User: An arginine on a strand of my target, a cohesin domain-containing protein, meets both helices of a 66-residue minibinder.

Target: MKASKRSYAPGETVEIRVSGRGLKSVNALSFALPYDPQQLEYVGIEAPGLGQMRNFTADRLHTNGVKALYPTFVNVGEQATAEGDGELLVIRFRTRKAYVYDLQPADGLLVDKRMNQAAF

Starting binder: LKMSKADRLRFLAFLKVGLKQLRILEKQAKAMGNSPEALENVRQLKEEMPEVAGEHVEYVRKKQAQ

This is the structural model for those sequences.
Amino acid sequence: MKASKRSYAPGETVEIRVSGRGLKSVNALSFALPYDPQQLEYVGIEAPGLGQMRNFTADRLHTNGVKALYPTFVNVGEQATAEGDGELLVIRFRTRKAYVYDLQPADGLLVDKRMNQAAF
Amino acid sequence: LKMSKADRLRFLAFLKVGLKQLRILEKQAKAMGNSPEALENVRQLKEEMPEVAGEHVEYVRKKQAQ
Repeated sequence: MKASKRSYAPGETVEIRVSGRGLKSVNALSFALPYDPQQLEYVGIEAPGLGQMRNFTADRLHTNGVKALYPTFVNVGEQATAEGDGELLVIRFRTRKAYVYDLQPADGLLVDKRMNQAAF
Repeated sequence: LKMSKADRLRFLAFLKVGLKQLRILEKQAKAMGNSPEALENVRQLKEEMPEVAGEHVEYVRKKQAQ
């Protein structure tokens, strides 16, 4: 994952770009992205590199006021999907206060059209 | 209703990521003493997954009607 910059003022947009490498026709992709809702507001997610896959992403509130985004994309039909190297999706947050980029993805899973799985 | 091999592999890929997320949320709920937030997360995913499964079935039904 690559952020647009390392440090942000209040009210700025954090753009997080997720790239794939050596992909072999993605049929499903999911991961968790924990974040502090007092620092960041979730704005949205786009997946230009995943074609028209069904966006099943959820922004979930967890215990103790922590949130996690669960970016989730699945292929329902015969749409084109990501192959090779490239940018897969872009996640946007807005800062509520001064913020230093600290997000870490967890529990990543990528499944190709042959059910080969890759954790990330 | 008959699904092609490709239709089955797409459905299985969906199940794999959905069931993994469900396992994560259920584990988190147990760790948090089944707090209301944790149980609501599990409940919501259990409602969302059948909707996506229905989209897979509907795609296959429409394809077979052609």

How do they fit together?

Model: That arginine, target R60, touches binder Q21 and L25 in helix 1, and N41 and E48 in helix 2. Elsewhere, binder F14 lies against target F56 and V74. All structures and outcomes here are computed, not measured, with each design judged at its predicted interface.

User: What does the binder variant R10Y/V52L do?

Model: It ranks far worse than the start. Binder R10, in helix 1, originally hydrogen-bonds to the backbone of target G77, while V52, in helix 2, rests on target F56. The variant cannot be placed reliably, so neither mutation can be singled out.

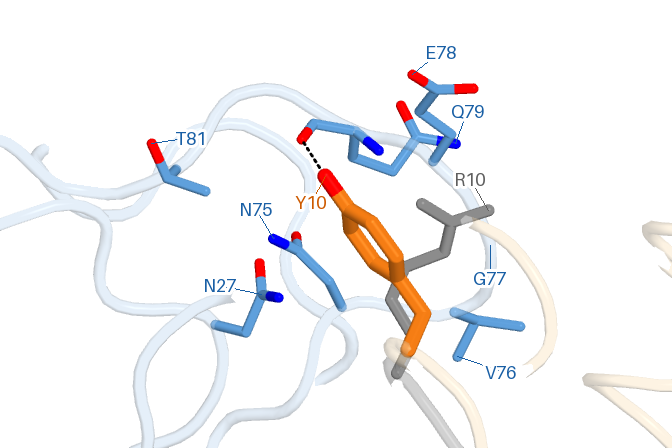
R10Y near target N27 and N75 to E78, with the old side chain gray, the new one orange and target residues blue. The close-ups each come from a single predicted structure, whose polar contacts are dashed; the text counts only contacts that most of the models share.

User: And H56F/A65Q?

Model: This comes out ahead in the prediction and becomes the best design so far. In helix 2, binder H56 touches only target V76, whereas phenylalanine also reaches V74 and N75. Binder position 65 has no lasting contact either way, so the likely cause is a nonpolar ring suiting this valine-rich patch.

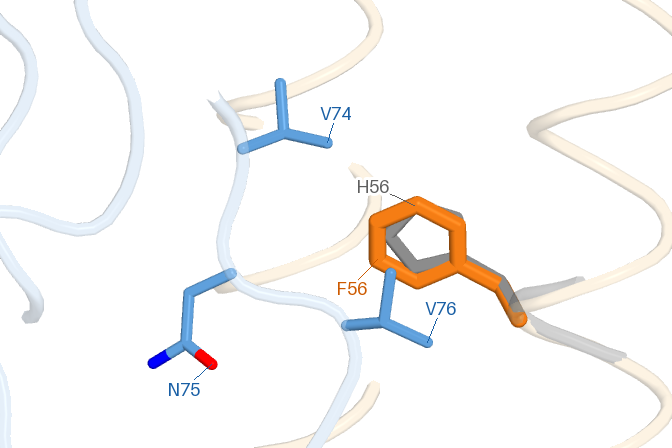
H56F beside target V74, N75 and V76.

User: What if N41S/V52S is added to that?

Model: A large predicted loss follows. In helix 2, N41 hydrogen-bonds to the backbone of target L61, and V52 contacts target R54 and F56. Serine may be too short for the first job and too polar for the second, but no dependable pose shows this.

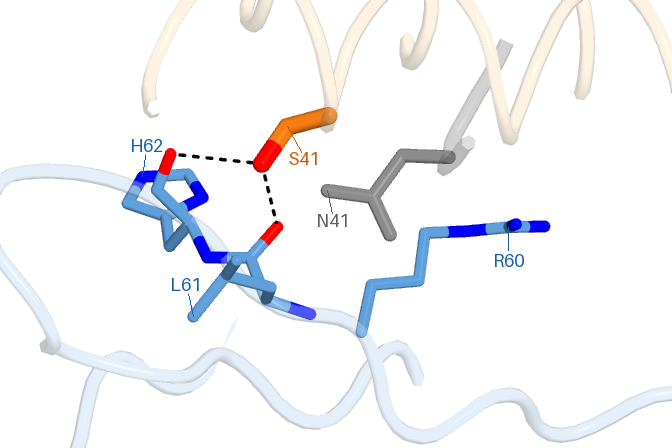
N41S beside target R60, L61 and H62.

User: How about K20P/E37D?

Model: It ranks far worse. Binder K20 lies against target D107 and L109; proline loses both and probably distorts helix 1. In helix 2, the shorter D37 only grazes target L61, where E37 sits firmly. Binder Q21 also loses its hydrogen bond to target R60.

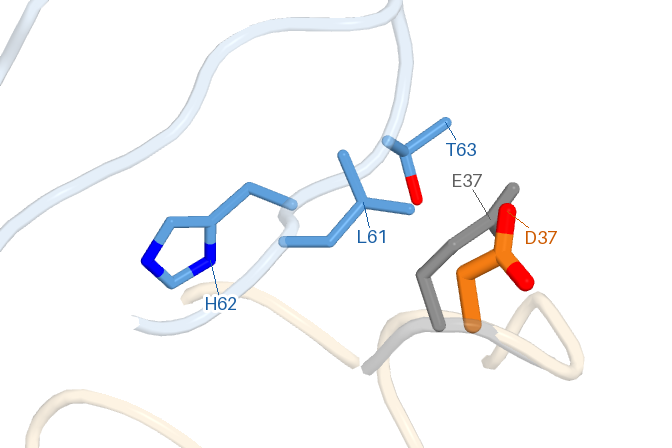
E37D with target L61, H62 and T63.

User: What happens with R10F/Y59R?

Model: The prediction puts it far behind. Binder R10 and Y59 normally hydrogen-bond to the backbone of a target loop, at G77 and E78 respectively. Phenylalanine's side chain cannot make such a bond, which may contribute, though the variant's placement is uncertain.

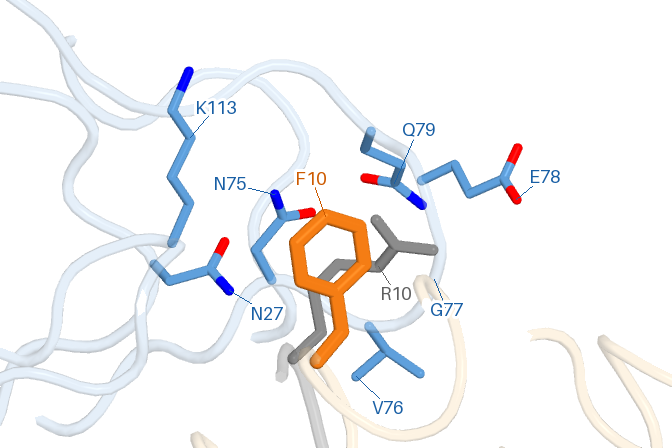
R10F near target N27 and N75 to E78.

User: And M32I/E55P?

Model: That is a large predicted loss, with no trustworthy pose. Beforehand, binder M32 touches target T63, and E55 forms a salt bridge with target R54. Proline removes that charge and may disrupt helix 2, but isoleucine's share is unknown.

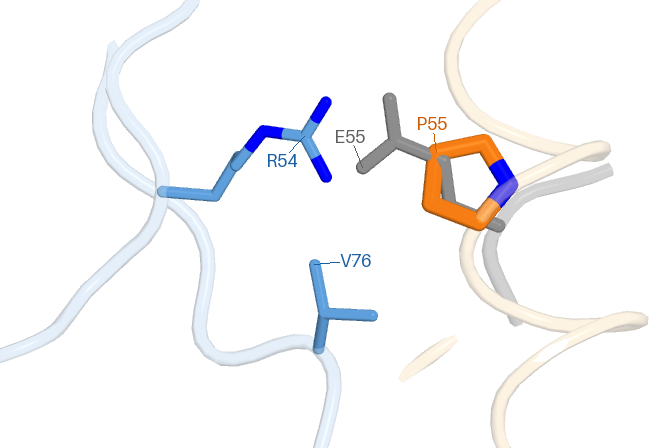
E55P with target R54 and V76.

User: How does L12Q/Q28E fare?

Model: It ranks better, and both helix 1 mutations carry forward. Binder Q12 touches target M115 as leucine does. E28 keeps glutamine's hydrogen bond to target H62 and adds bonds to target T63, including its backbone. A carboxylate plausibly suits these donors, although neither mutation is tested alone.

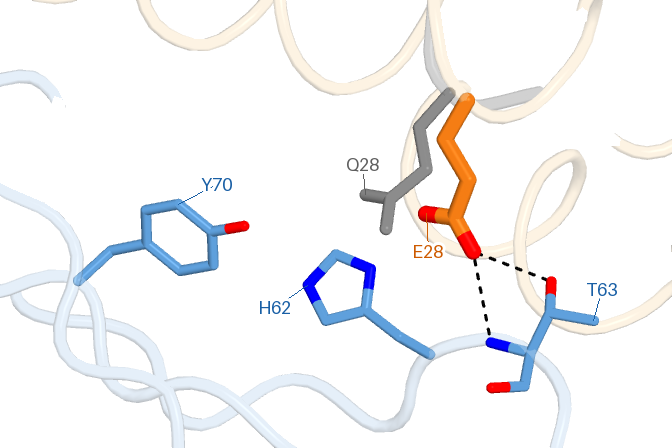
Q28E beside target H62, T63 and Y70.

User: What about M32N/V60I?

Model: The ranking is essentially unchanged, so neither is kept. Binder N32 touches target T63 as methionine does, and binder position 60 has no persistent contact. E28 loses its bonds to target H62 and the T63 backbone, suggesting that those are dispensable.

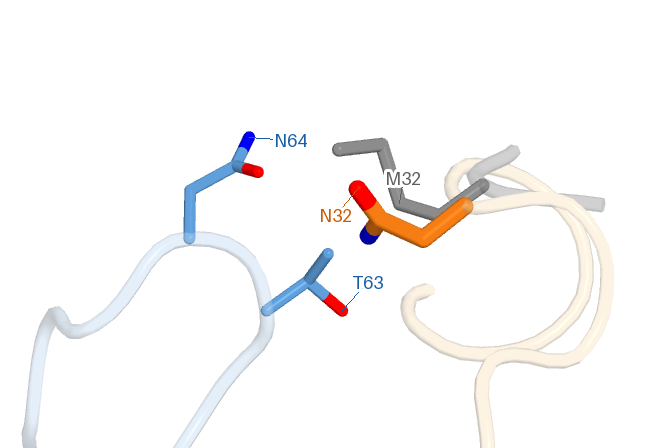
M32N beside target T63 and N64.

User: And S35N/L45A?

Model: It falls far behind in the prediction. S35, in the binder's loop, hydrogen-bonds to target T63; asparagine keeps contact but loses the bond, perhaps because it is too long. Position 45, in helix 2, only brushes target R60 either way. Binder E37 also loses contact with target L61 and H62.

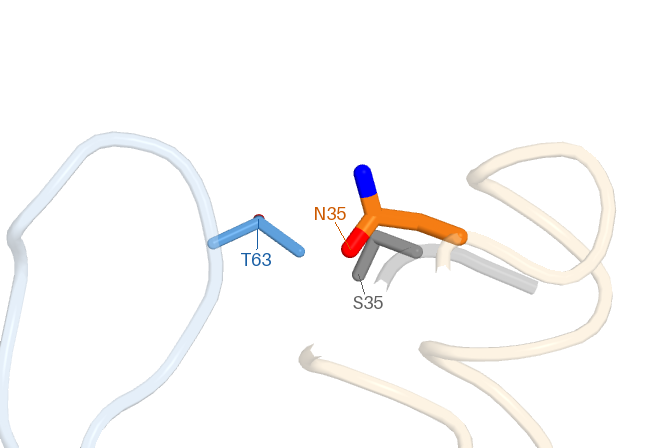
S35N beside target T63.

User: What about L45A/Q64N?

Model: This ranks worse than the best design so far. Binder A45 still brushes target R60, and position 64 has no lasting contact, so these contacts explain little. Leucine may support the binder's own fold. The steeper drop with S35N/L45A hints that S35N carries its own cost.

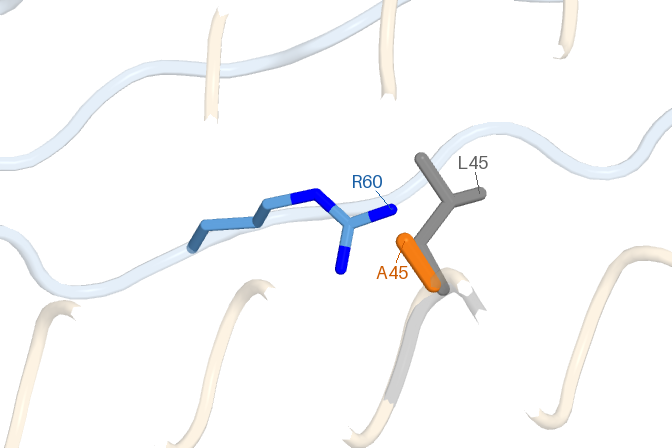
L45A beside target R60.

User: What does K16V/L25I do?

Model: It brings a predicted loss. In helix 1, K16 spans target V111, M115 and Q117, while valine reaches only V111. I25 keeps leucine's contact with target R60, but binder V17 loses target L109. Shorter reach may matter, as may putting two beta-branched residues in a helix.

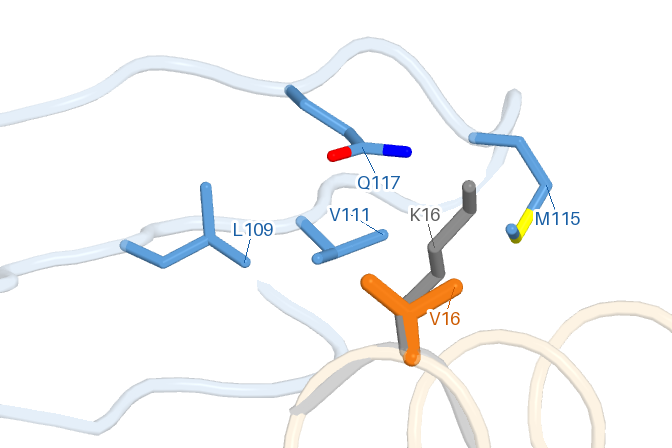
K16V with target L109, V111, M115 and Q117.

User: And K20R/M32L?

Model: It comes out behind in the prediction. Binder R20 keeps lysine's contacts and adds a hydrogen bond to the backbone of target D107, while L32 still touches target T63. However, binder V17 loses target L109, and E28 its bond to the target T63 backbone. The cause is unclear, but an extra bond guarantees nothing.

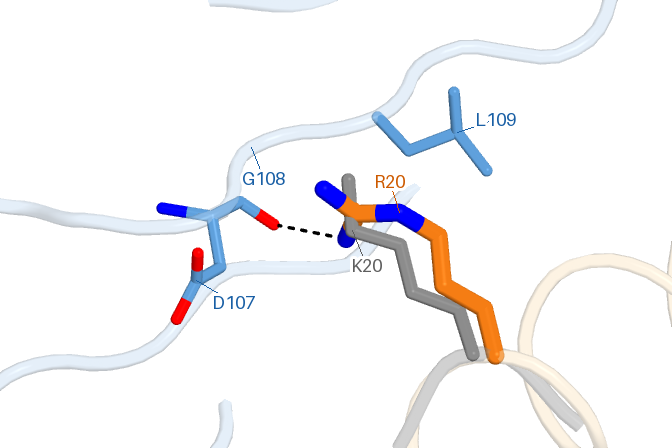
K20R beside target D107, G108 and L109.

User: How does R10Q/F56V compare?

Model: It ranks far worse. Binder Q10 keeps the backbone bond to target G77 but loses arginine's bond to V76 and contact with N27. Binder V56 touches only target V76, giving up V74 and N75. Binder A13, F14 and V17 each lose a contact too, suggesting that the smaller side chains unsettle the wider interface.

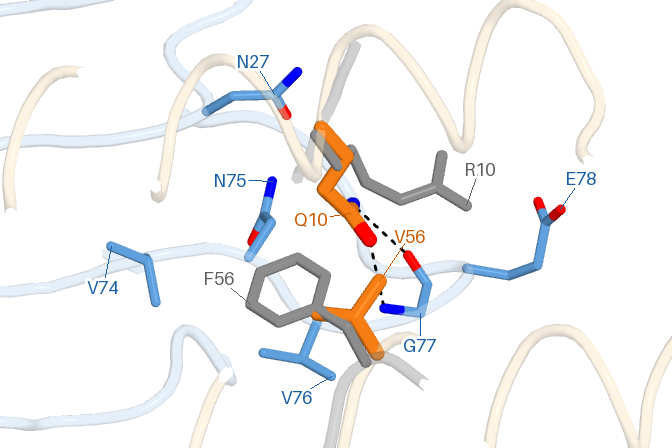
R10Q/F56V with target N27 and V74 to E78.

User: What about M32N/P50R?

Model: This is a predicted gain, and both mutations are kept. Binder N32 retains the contact with target T63. Position 50 has no stable target contact before or after, but neighbouring E51 gains a salt bridge with target R54. Since M32N/V60I ranks level, removing proline from helix 2 is the likelier cause, though it is not isolated.

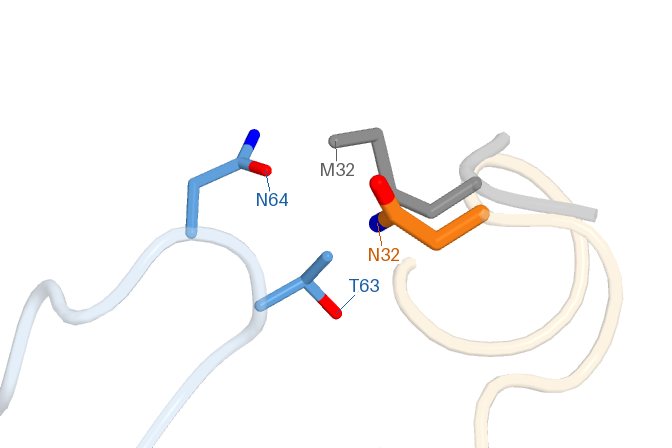
M32N with target T63 and N64.

User: And N34G/E48Q?

Model: It ranks about level and is not adopted. In helix 2, E48's salt bridge with target R60 becomes a hydrogen bond, and Q48 also touches target F56 and bonds to its backbone. These may offset each other. Binder loop position 34 has no lasting contact either way.

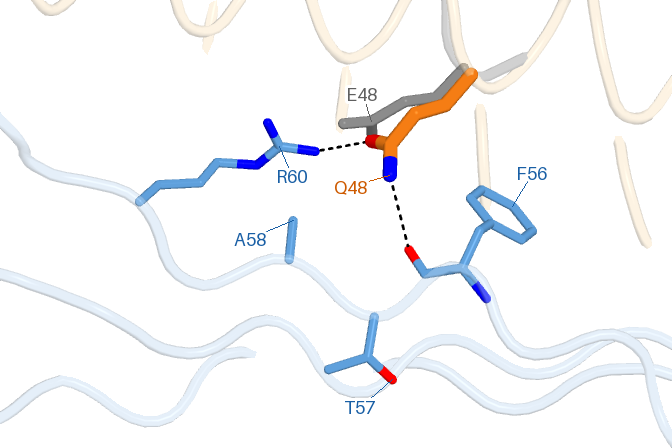
E48Q beside target F56, T57, A58 and R60.

User: What happens with R10D/L45Y?

Model: The predicted loss is large. Binder R10 bonds to the backbone of target V76 and G77; aspartate cannot donate those bonds and may be repelled by target E78. Tyrosine might crowd the spot where binder L45 grazes target R60. Without a reliable pose, both remain inferences.

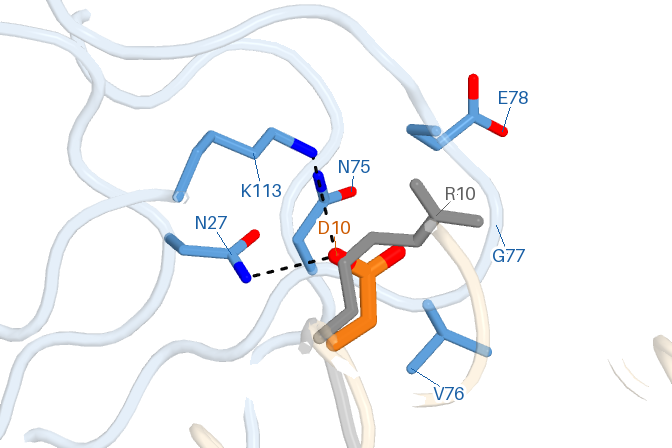
R10D near target N27 and N75 to E78.

User: Which design is best overall?

Model: The one carrying L12Q/Q28E/M32N/P50R/H56F/A65Q, which ranks far better than the start and has a confidently predicted interface.

Final binder: LKMSKADRLRFQAFLKVGLKQLRILEKEAKANGNSPEALENVRQLKEEMREVAGEFVEYVRKKQQQ

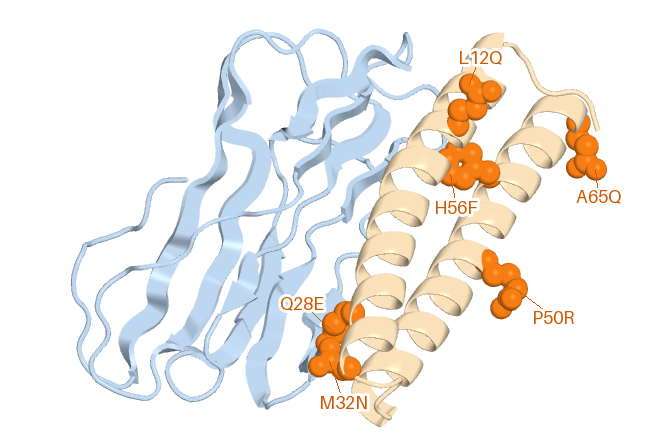
The final complex, with the target pale blue, the binder pale orange and side chains that differ from the start as orange spheres.

User: What does this target want from a binder?

Model: The predictions favor arginine at binder position 10, donating hydrogen bonds to the backbone of target V76 and G77. Every variant replacing it ranks far worse, though always with a second mutation. Nearby they favor aromatic rings, with binder F56 on target V74 and V76, and Y59 along the same loop. Binder F14 and V17 supply nonpolar contacts and Q21 bonds to target R60 and T72, but these three are never varied.

Along the target's strands, the favored design keeps long lysines at binder positions 16 and 20, a small hydroxyl at 35 for target T63, asparagine at 41 for the target L61 backbone, and leucine at 45. Target R60 accepts either glutamate or glutamine at binder position 48. Target R54 pairs with binder E51 and E55, while nonpolar V52 covers target F56. Binder E28 has no steady contact in the final model, so its role is uncertain.

The predictions argue against putting proline in either helix, shortening side chains that span several target residues, and giving up the hydrogen bonds of binder R10, S35 and N41.